Engineer: The target is [ribosomal protein bS18]-alanine N-acetyltransferase, from unclassified Gammaproteobacteria.

Target sequence: MRFIDLPFVMKNEKAAYSHPWSEGNFRTSLKANDSCQLLQLDGVTVGHGILSAGAGEAHVLNLCVHPDYQGQGLGKALLEHLIGEAKHRRARSLFLEVRASNHVAAALYAGLGFNEIGRRPGYYPLDGRRREDALVMGKELF

Starting nanobody, numbered sequentially: QVQLQESGGGLVQAGGSLRLSCAASGNTSIFFNAGWYRQAPGKEREFVAAIFFTGFTKYADSVKGRFTISRDNAKNTVYLQMNSLKPEDTAVYYCASNYGLYWGQGTQVTVSS

Predicted complex (target, then binder):
Amino acid sequence: MRFIDLPFVMKNEKAAYSHPWSEGNFRTSLKANDSCQLLQLDGVTVGHGILSAGAGEAHVLNLCVHPDYQGQGLGKALLEHLIGEAKHRRARSLFLEVRASNHVAAALYAGLGFNEIGRRPGYYPLDGRRREDALVMGKELF
Amino acid sequence: QVQLQESGGGLVQAGGSLRLSCAASGNTSIFFNAGWYRQAPGKEREFVAAIFFTGFTKYADSVKGRFTISRDNAKNTVYLQMNSLKPEDTAVYYCASNYGLYWGQGTQVTVSS
Repeated sequence: MRFIDLPFVMKNEKAAYSHPWSEGNFRTSLKANDSCQLLQLDGVTVGHGILSAGAGEAHVLNLCVHPDYQGQGLGKALLEHLIGEAKHRRARSLFLEVRASNHVAAALYAGLGFNEIGRRPGYYPLDGRRREDALVMGKELF
Repeated sequence: QVQLQESGGGLVQAGGSLRLSCAASGNTSIFFNAGWYRQAPGKEREFVAAIFFTGFTKYADSVKGRFTISRDNAKNTVYLQMNSLKPEDTAVYYCASNYGLYWGQGTQVTVSS
């Protein structure tokens, strides 16, 4: 991912999430030497993933597949690539957070060897004043 | 409703130190992943530091070795210790939860030469 890719990244991010990352958040990750990956089909950017790694651990910060391309195994392929990136960066553990209501994503993560290690009450915003819990999931890489 | 409140900003001479605090109200879970950002006049907001729930910390290159992020879960508070301050550190400093899911109102830090 490069700065020139951000318009396409933002289009996909806004289509996929009710509370999308800002362009500023992606710029921050690029400047912070995070692993910033594009998912492309036939030269079209249809998703992205952001990984931060250091001190023997890594965190998936953002994982996106455009809604029109979901349900085709692309989320799994993207996450498998990020797992490889975490191993290349010598992480022994990989962590992520997911909305408790996102059963599809949680099942995907469990199928790739992530386990629920905690729950954060009211972590994610909903509509108005309502809030939703996060599931915290972790995977050992070695 | 979650509110983040920064404090500890002010005027300090170059080479001096400040400690910023960010307290959360309404919900005790919001500092699971937390960070500090800053915005100088006429510039974009930039990353300063982050602390993850594991205790892993990350810093912008411009502040490594001078700034330290920390968290006190019992007080639901995140800190930024700023040492060896430079005039280019002058900015409004914001705390944030979850990479900007929640933002504080900001505190002014001014470093005089």

Analyst: All structures and binding outcomes here are computed by a model rather than measured.

Engineer: The first step is N27E/K58E. What do those binder residues touch?

Analyst: Asn27 in CDR1 grazes target Pro121, Gly122 and Arg131. Lys58 in CDR2 forms a salt bridge with target Asp34, hydrogen-bonds to Ser52 and rests on Ala32. The pair is predicted to diminish binding sharply, leaving no reliable pose. Reversing the charge beside Asp34 is a plausible cause.

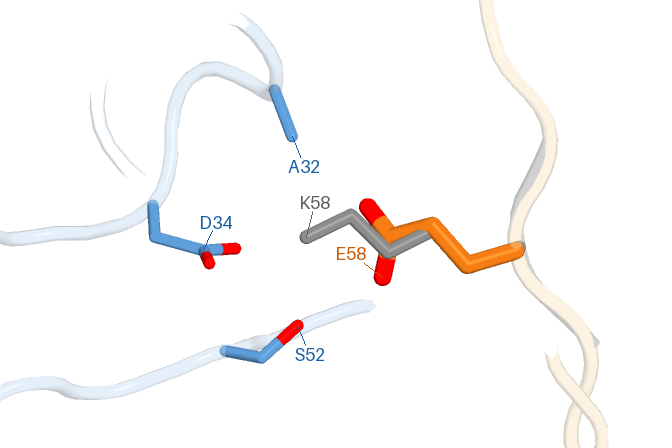
K58E overlaid on the parent's pose near target Ala32, Asp34 and Ser52, with the old side chain gray, the new one orange and target residues blue. In every panel, a dashed line is a polar contact in that particular model; the description keeps to bonds found in a majority of the models.

Engineer: What about F32G/Y99F?

Analyst: Phe32 in CDR1 lies against target Glu97, Arg120, Tyr123 and Val136. Tyr99 in CDR3 meets target Trp21 and Leu61, and its backbone bonds to Asn25. Predicted binding is essentially unchanged, so the parent stays. Phe99 keeps those contacts, suggesting the hydroxyl is dispensable. Gly32 loses most of its packing, but binder Phe53 now reaches target Arg120 and may compensate.

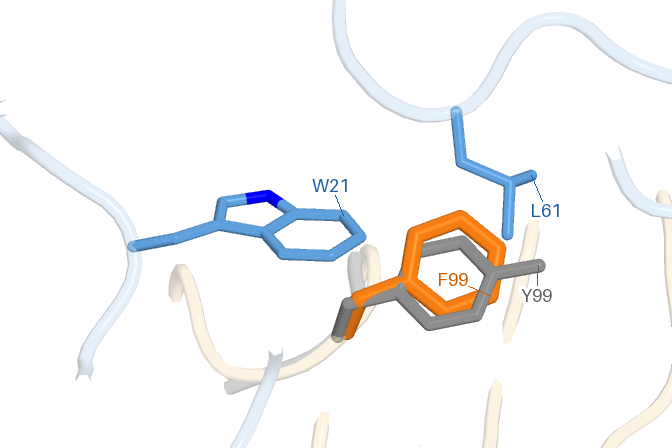
Y99F beside target Trp21 and Leu61.

Engineer: And F52V/F56A, both in CDR2?

Analyst: Phe52 sits on target His59 and Leu61, while Phe56 covers the target strand from Ala53 to Glu57. Shrinking both is predicted to diminish binding greatly, and no dependable complex emerges. Too much aromatic surface is probably lost, though the two effects can't be separated.

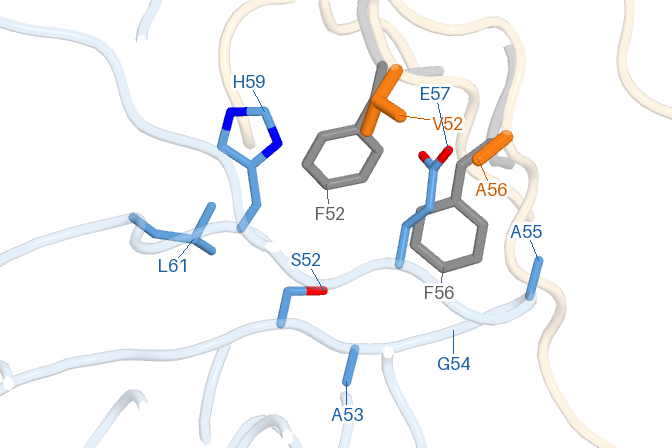
F56A and F52V near target Ala53 to Glu57, His59 and Leu61.

Engineer: How does F32P/F56R fare?

Analyst: It replaces the rings lying by target Arg120 and over Gly54. The model predicts steeply diminished binding and cannot place the nanobody with confidence. Proline may distort CDR1, and flexible, charged arginine may cover the strand poorly.

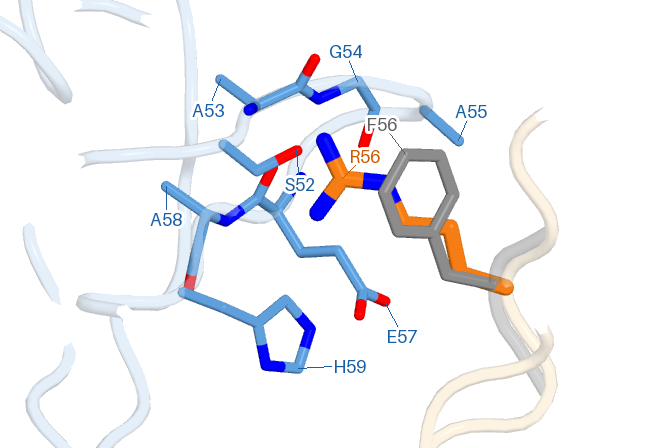
F56R overlaid on the parent's pose along target Ser52 to His59.

Engineer: What happens with N27Q/N33T?

Analyst: Asn27 has only its light contacts, whereas Asn33 in CDR1 hydrogen-bonds to target Glu97 and Tyr123. These mutations are predicted to diminish binding severely, with no trustworthy pose. Threonine's shorter reach could break those bonds, but Gln27 may contribute too.

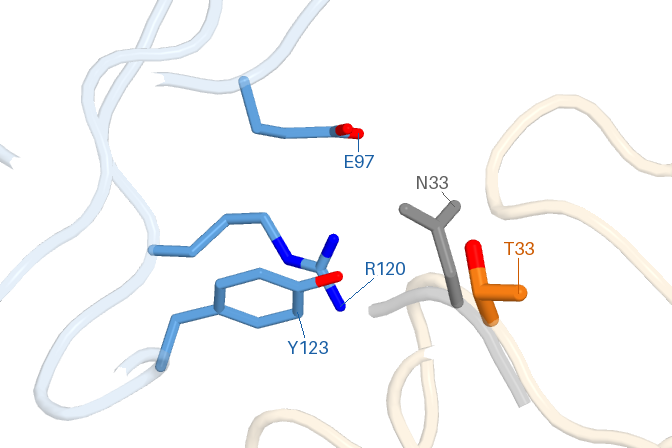
N33T near target Glu97, Arg120 and Tyr123.

Engineer: Take T54H/F56D in CDR2.

Analyst: Thr54 hydrogen-bonds to target Glu57 and leans on Phe95, and Phe56 also touches Glu57. Binding is predicted to diminish heavily, and the pose becomes uncertain. Asp56 would trade a ring for a negative charge near that glutamate, while histidine may crowd threonine's spot.

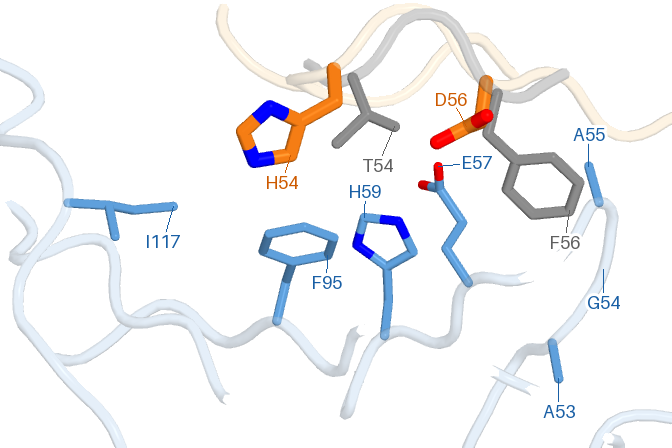
T54H and F56D overlaid on the parent's pose near target Gly54, Glu57 and Phe95.

Engineer: What does F52L/Y102F do?

Analyst: Phe52 is the ring on target His59 and Leu61. Tyr102 in CDR3 contacts target Pro125 and hydrogen-bonds to Arg131. Conservative as they look, the mutations are predicted to diminish binding drastically, without a credible pose. Losing either the flat ring at 52 or the hydroxyl at 102 could be responsible.

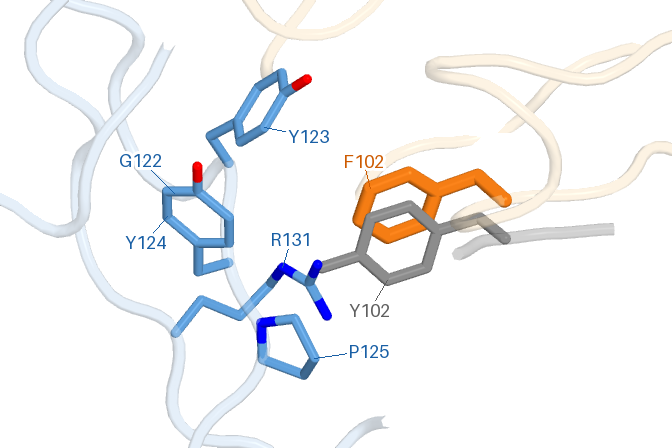
Y102F near target Tyr123, Pro125 and Arg131.

Engineer: How about F56W/Y99D?

Analyst: Phe56 spans target Ala53 to Glu57, and Tyr99 rests on target Trp21 and Leu61. This step is predicted to boost binding greatly and becomes the parent. Trp56 extends the coverage to target Ser52 and His59. Asp99 hydrogen-bonds to target Tyr123 and, through its backbone, to Trp21, although binder Asn33 loses its own Tyr123 bond. Both the broader ring and the new polar contacts may help.

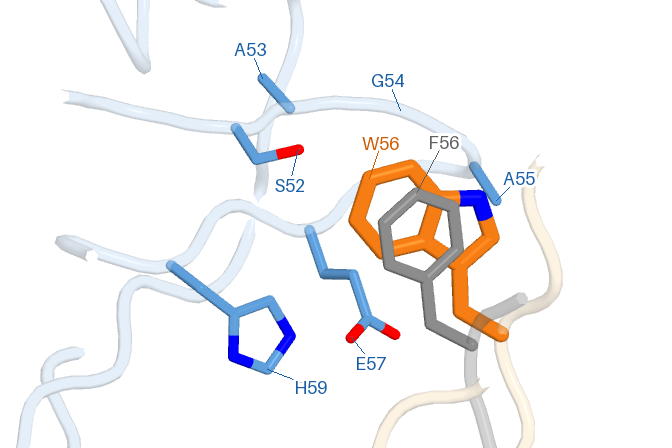
F56W along target Ser52 to Glu57 and His59.

Engineer: With that parent, what about N27I/S29D in CDR1?

Analyst: Asn27 now bonds to the backbone of target Pro121, and Ser29 touches target Arg120. The prediction is that they boost binding, so both are carried forward. Ile27 nestles against target Tyr123 and Arg131, while Asp29 makes a salt bridge and a backbone hydrogen bond with Arg120. Nonpolar packing and a matched charge probably suit this arginine-rich stretch.

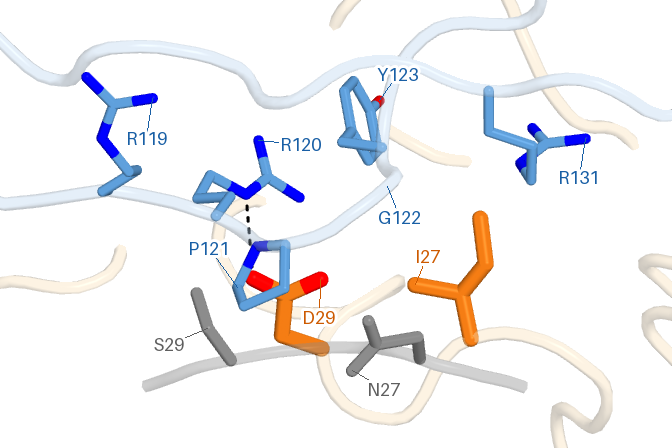
S29D and N27I near target Arg120, Pro121, Tyr123 and Arg131.

Engineer: And F52L/Y102K?

Analyst: In this parent Phe52 contacts target His59, and Tyr102 hydrogen-bonds to target Arg131 and the backbone of Tyr123, whose residue it also lies against. Predicted binding diminishes sharply, and no pose is convincing. Lysine might be repelled by Arg131, but Leu52 has now appeared twice with this result.

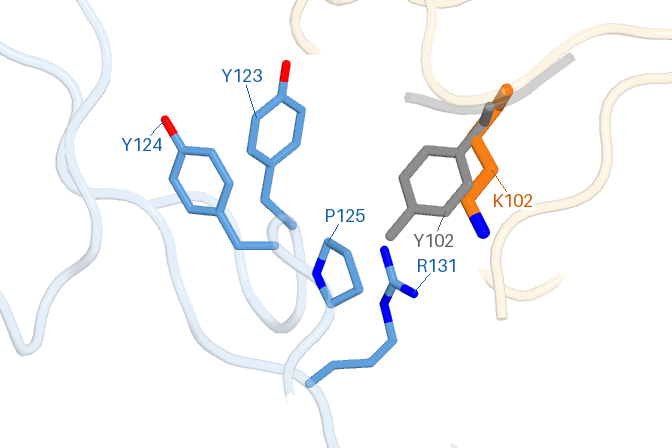
Y102K near target Tyr123, Pro125 and Arg131.

Engineer: What comes of D29P/Y102F?

Analyst: Asp29 holds target Arg120, and Tyr102 bridges target Tyr123 and Arg131. The pair is predicted to diminish binding, so it is dropped. Pro29 finds no stable partner, and Phe102 keeps only its packing on Tyr123. CDR1 appears to shift, as binder Phe31 reaches target Arg120 and binder Asn33 lets go of Glu97. A pose survives with Phe102, which points toward Leu52 in the F52L/Y102F result, although the parents differ.

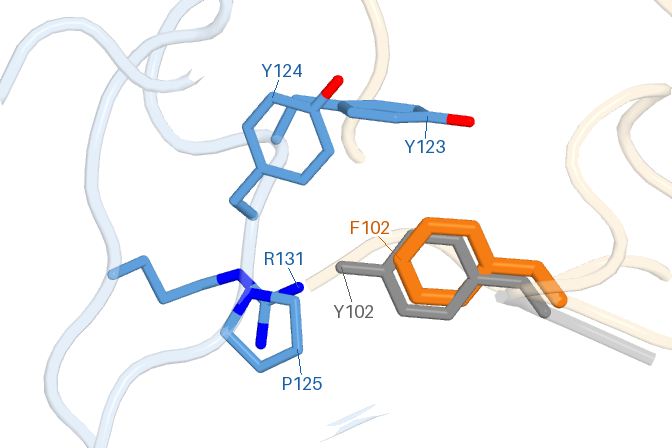
Y102F beside target Tyr123, Tyr124, Pro125 and Arg131.

Engineer: What about N98V/G100N in CDR3?

Analyst: At this point Asn98 only brushes target Trp21, and Gly100 hardly reaches target Asn25. Together the mutations are predicted to boost binding, giving a new parent. Val98 settles on target Leu61, and Asn100 lies against Trp21 and Asn25. The likely benefit is that two underused positions now pack, with valine recovering a nonpolar contact that Tyr99 once made.

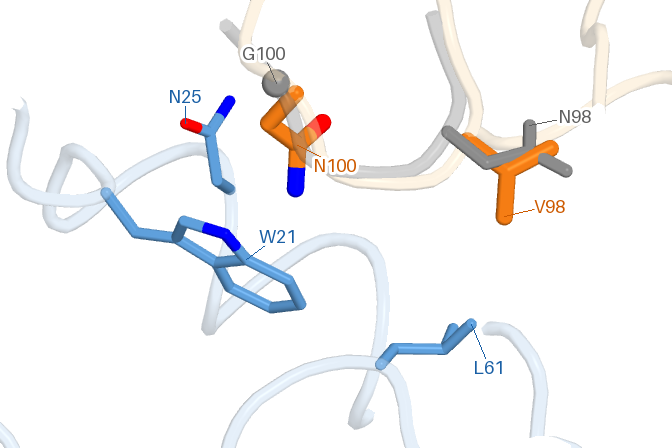
G100N and N98V near target Trp21, Asn25 and Leu61.

Engineer: How does F32Y/D99W compare?

Analyst: Phe32 touches target Glu97, Arg120 and Val136. Asp99 bonds to target Tyr123 and Trp21, despite sitting near the like-charged Glu97. A large fall is expected, with these mutations diminishing binding. Tyr32 adds contact with Tyr123, and Trp99 packs on Trp21 and Leu61 and bonds to Glu97. Yet position 99 loses its Tyr123 bond, and binder Ile27 and Asp29 lose contacts. The extra bulk may displace CDR1.

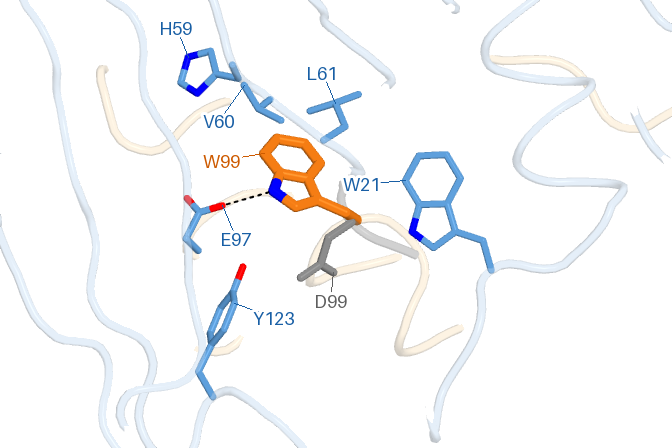
D99W near target Trp21, Leu61, Glu97 and Tyr123.

Engineer: And D99F/N100G?

Analyst: Asp99 has that bond to target Tyr123, and Asn100 rests on target Trp21 and Asn25. The step is predicted to diminish binding substantially. Phe99 contacts Leu61 while binder Val98 leaves it, and Gly100 scarcely touches anything. Binder Ser97 and Tyr102 also lose their bonds to target Tyr123 and Arg131 respectively, suggesting that CDR3's polar network loosens.

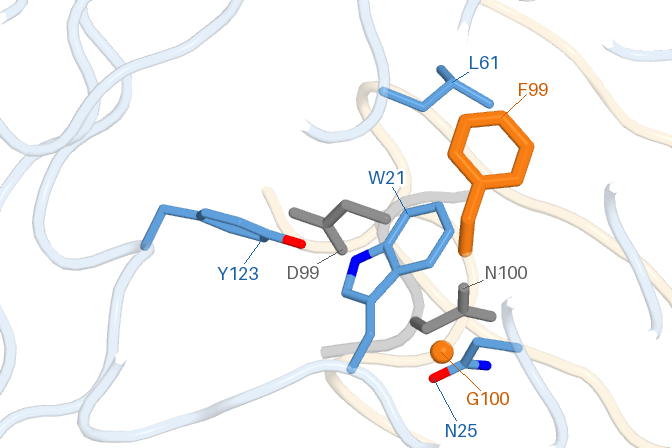
D99F and N100G near target Trp21, Asn25, Leu61 and Tyr123.

Engineer: What does W56Y/D99F give?

Analyst: Trp56 covers target Ser52 through Ala55, plus Glu57 and His59, and Asp99 links Trp21 and Tyr123. Here the model predicts greatly diminished binding. Tyr56 reaches only Gly54, Ala55 and Glu57, and Phe99 again takes Leu61 from binder Val98. An aromatic at 99 works in the starting design, but here it may compete with the valine, though it is never tested alone.

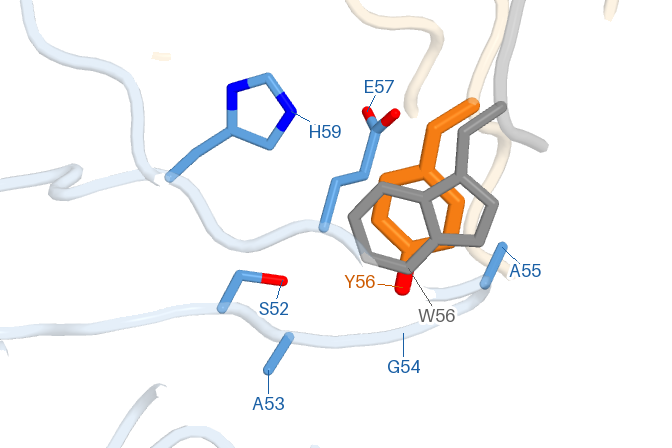
W56Y along target Ser52 to Glu57 and His59.

Engineer: Consider F32M/N33R in CDR1.

Analyst: Phe32 lies among target Glu97, Arg120 and Val136, and Asn33 hydrogen-bonds to Glu97. They are predicted to diminish binding markedly. The new local contacts don't explain it, since Met32 keeps the packing and Arg33 gains a salt bridge with Glu97 and touches Leu61. However, binder Ile27 leaves target Tyr123 and binder Asp29 loosens from Arg120, so the long arginine may push the loop aside.

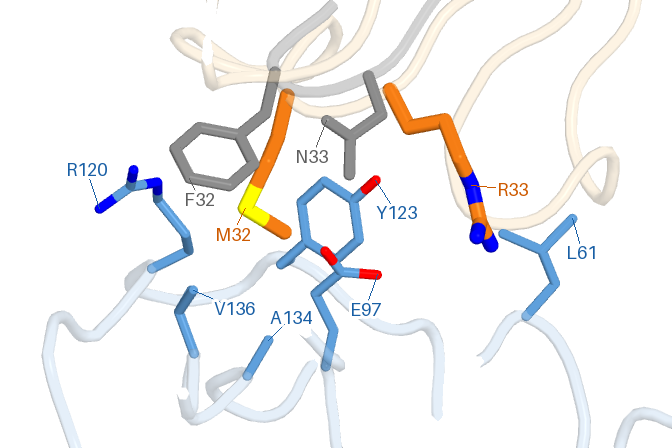
F32M and N33R near target Leu61, Glu97, Arg120, Tyr123 and Val136.

Engineer: What about F53H/L101W?

Analyst: Phe53 in CDR2 sits among target His59, Phe95, Ile117 and Val136. Leu101 in CDR3 touches target His19 and Tyr123 through Pro125. Binding is predicted to diminish, so the parent is kept. Trp101 retains those contacts and adds a backbone bond to His19, but His53 keeps only Phe95. A smaller, polar ring probably fills that largely hydrophobic patch less well.

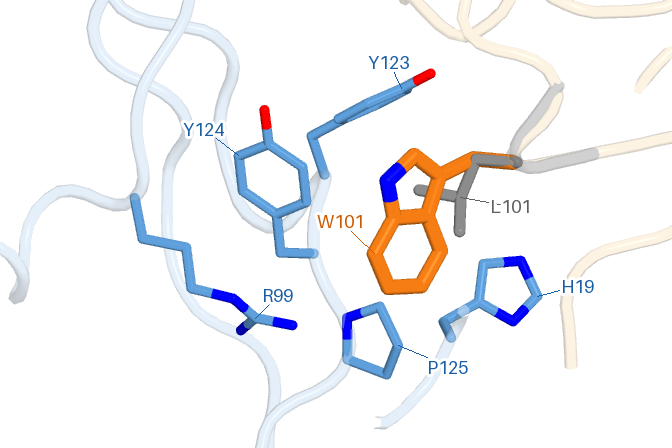
L101W near target His19, Tyr123, Tyr124 and Pro125.

Engineer: Which design is best overall?

Analyst: The one carrying N27I/S29D/F56W/N98V/Y99D/G100N. It has a confidently modelled interface and is predicted to bind far better than the start.

Final sequence: QVQLQESGGGLVQAGGSLRLSCAASGITDIFFNAGWYRQAPGKEREFVAAIFFTGWTKYADSVKGRFTISRDNAKNTVYLQMNSLKPEDTAVYYCASVDNLYWGQGTQVTVSS

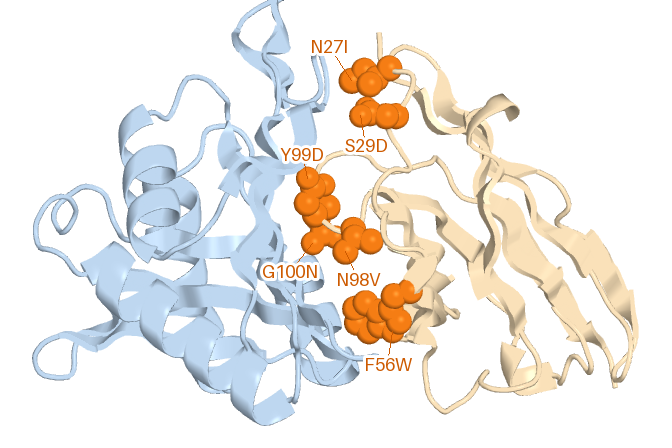
The whole final complex, with the target pale blue, the binder pale orange and side chains that differ from the start as orange spheres.

Engineer: So what does this target want from a binder?

Analyst: The predictions favor an aromatic CDR2: Phe52 on target His59, Phe53 in the patch around Phe95, and a broad Trp56 over the strand around Gly54. Beside them, binder Thr54 bonds to target Glu57 and binder Lys58 pairs with Asp34.

In CDR1 they favor nonpolar Ile27 against target Tyr123, acidic Asp29 opposite Arg120, and compact Asn33 bonding to Glu97. In CDR3 they favor Val98 on target Leu61, small polar Asp99 at Tyr123, Asn100 against Trp21, and Tyr102 with its hydroxyl available for Arg131.

Every mutation is tested in a pair, so individual credit remains an inference. Still, the predictions argue against aliphatic residues at binder position 52, small or charged ones at 56, an acid at 58, proline in CDR1, and aromatics at 99 once Val98 is present. Extra local contacts are not enough when neighboring residues lose theirs.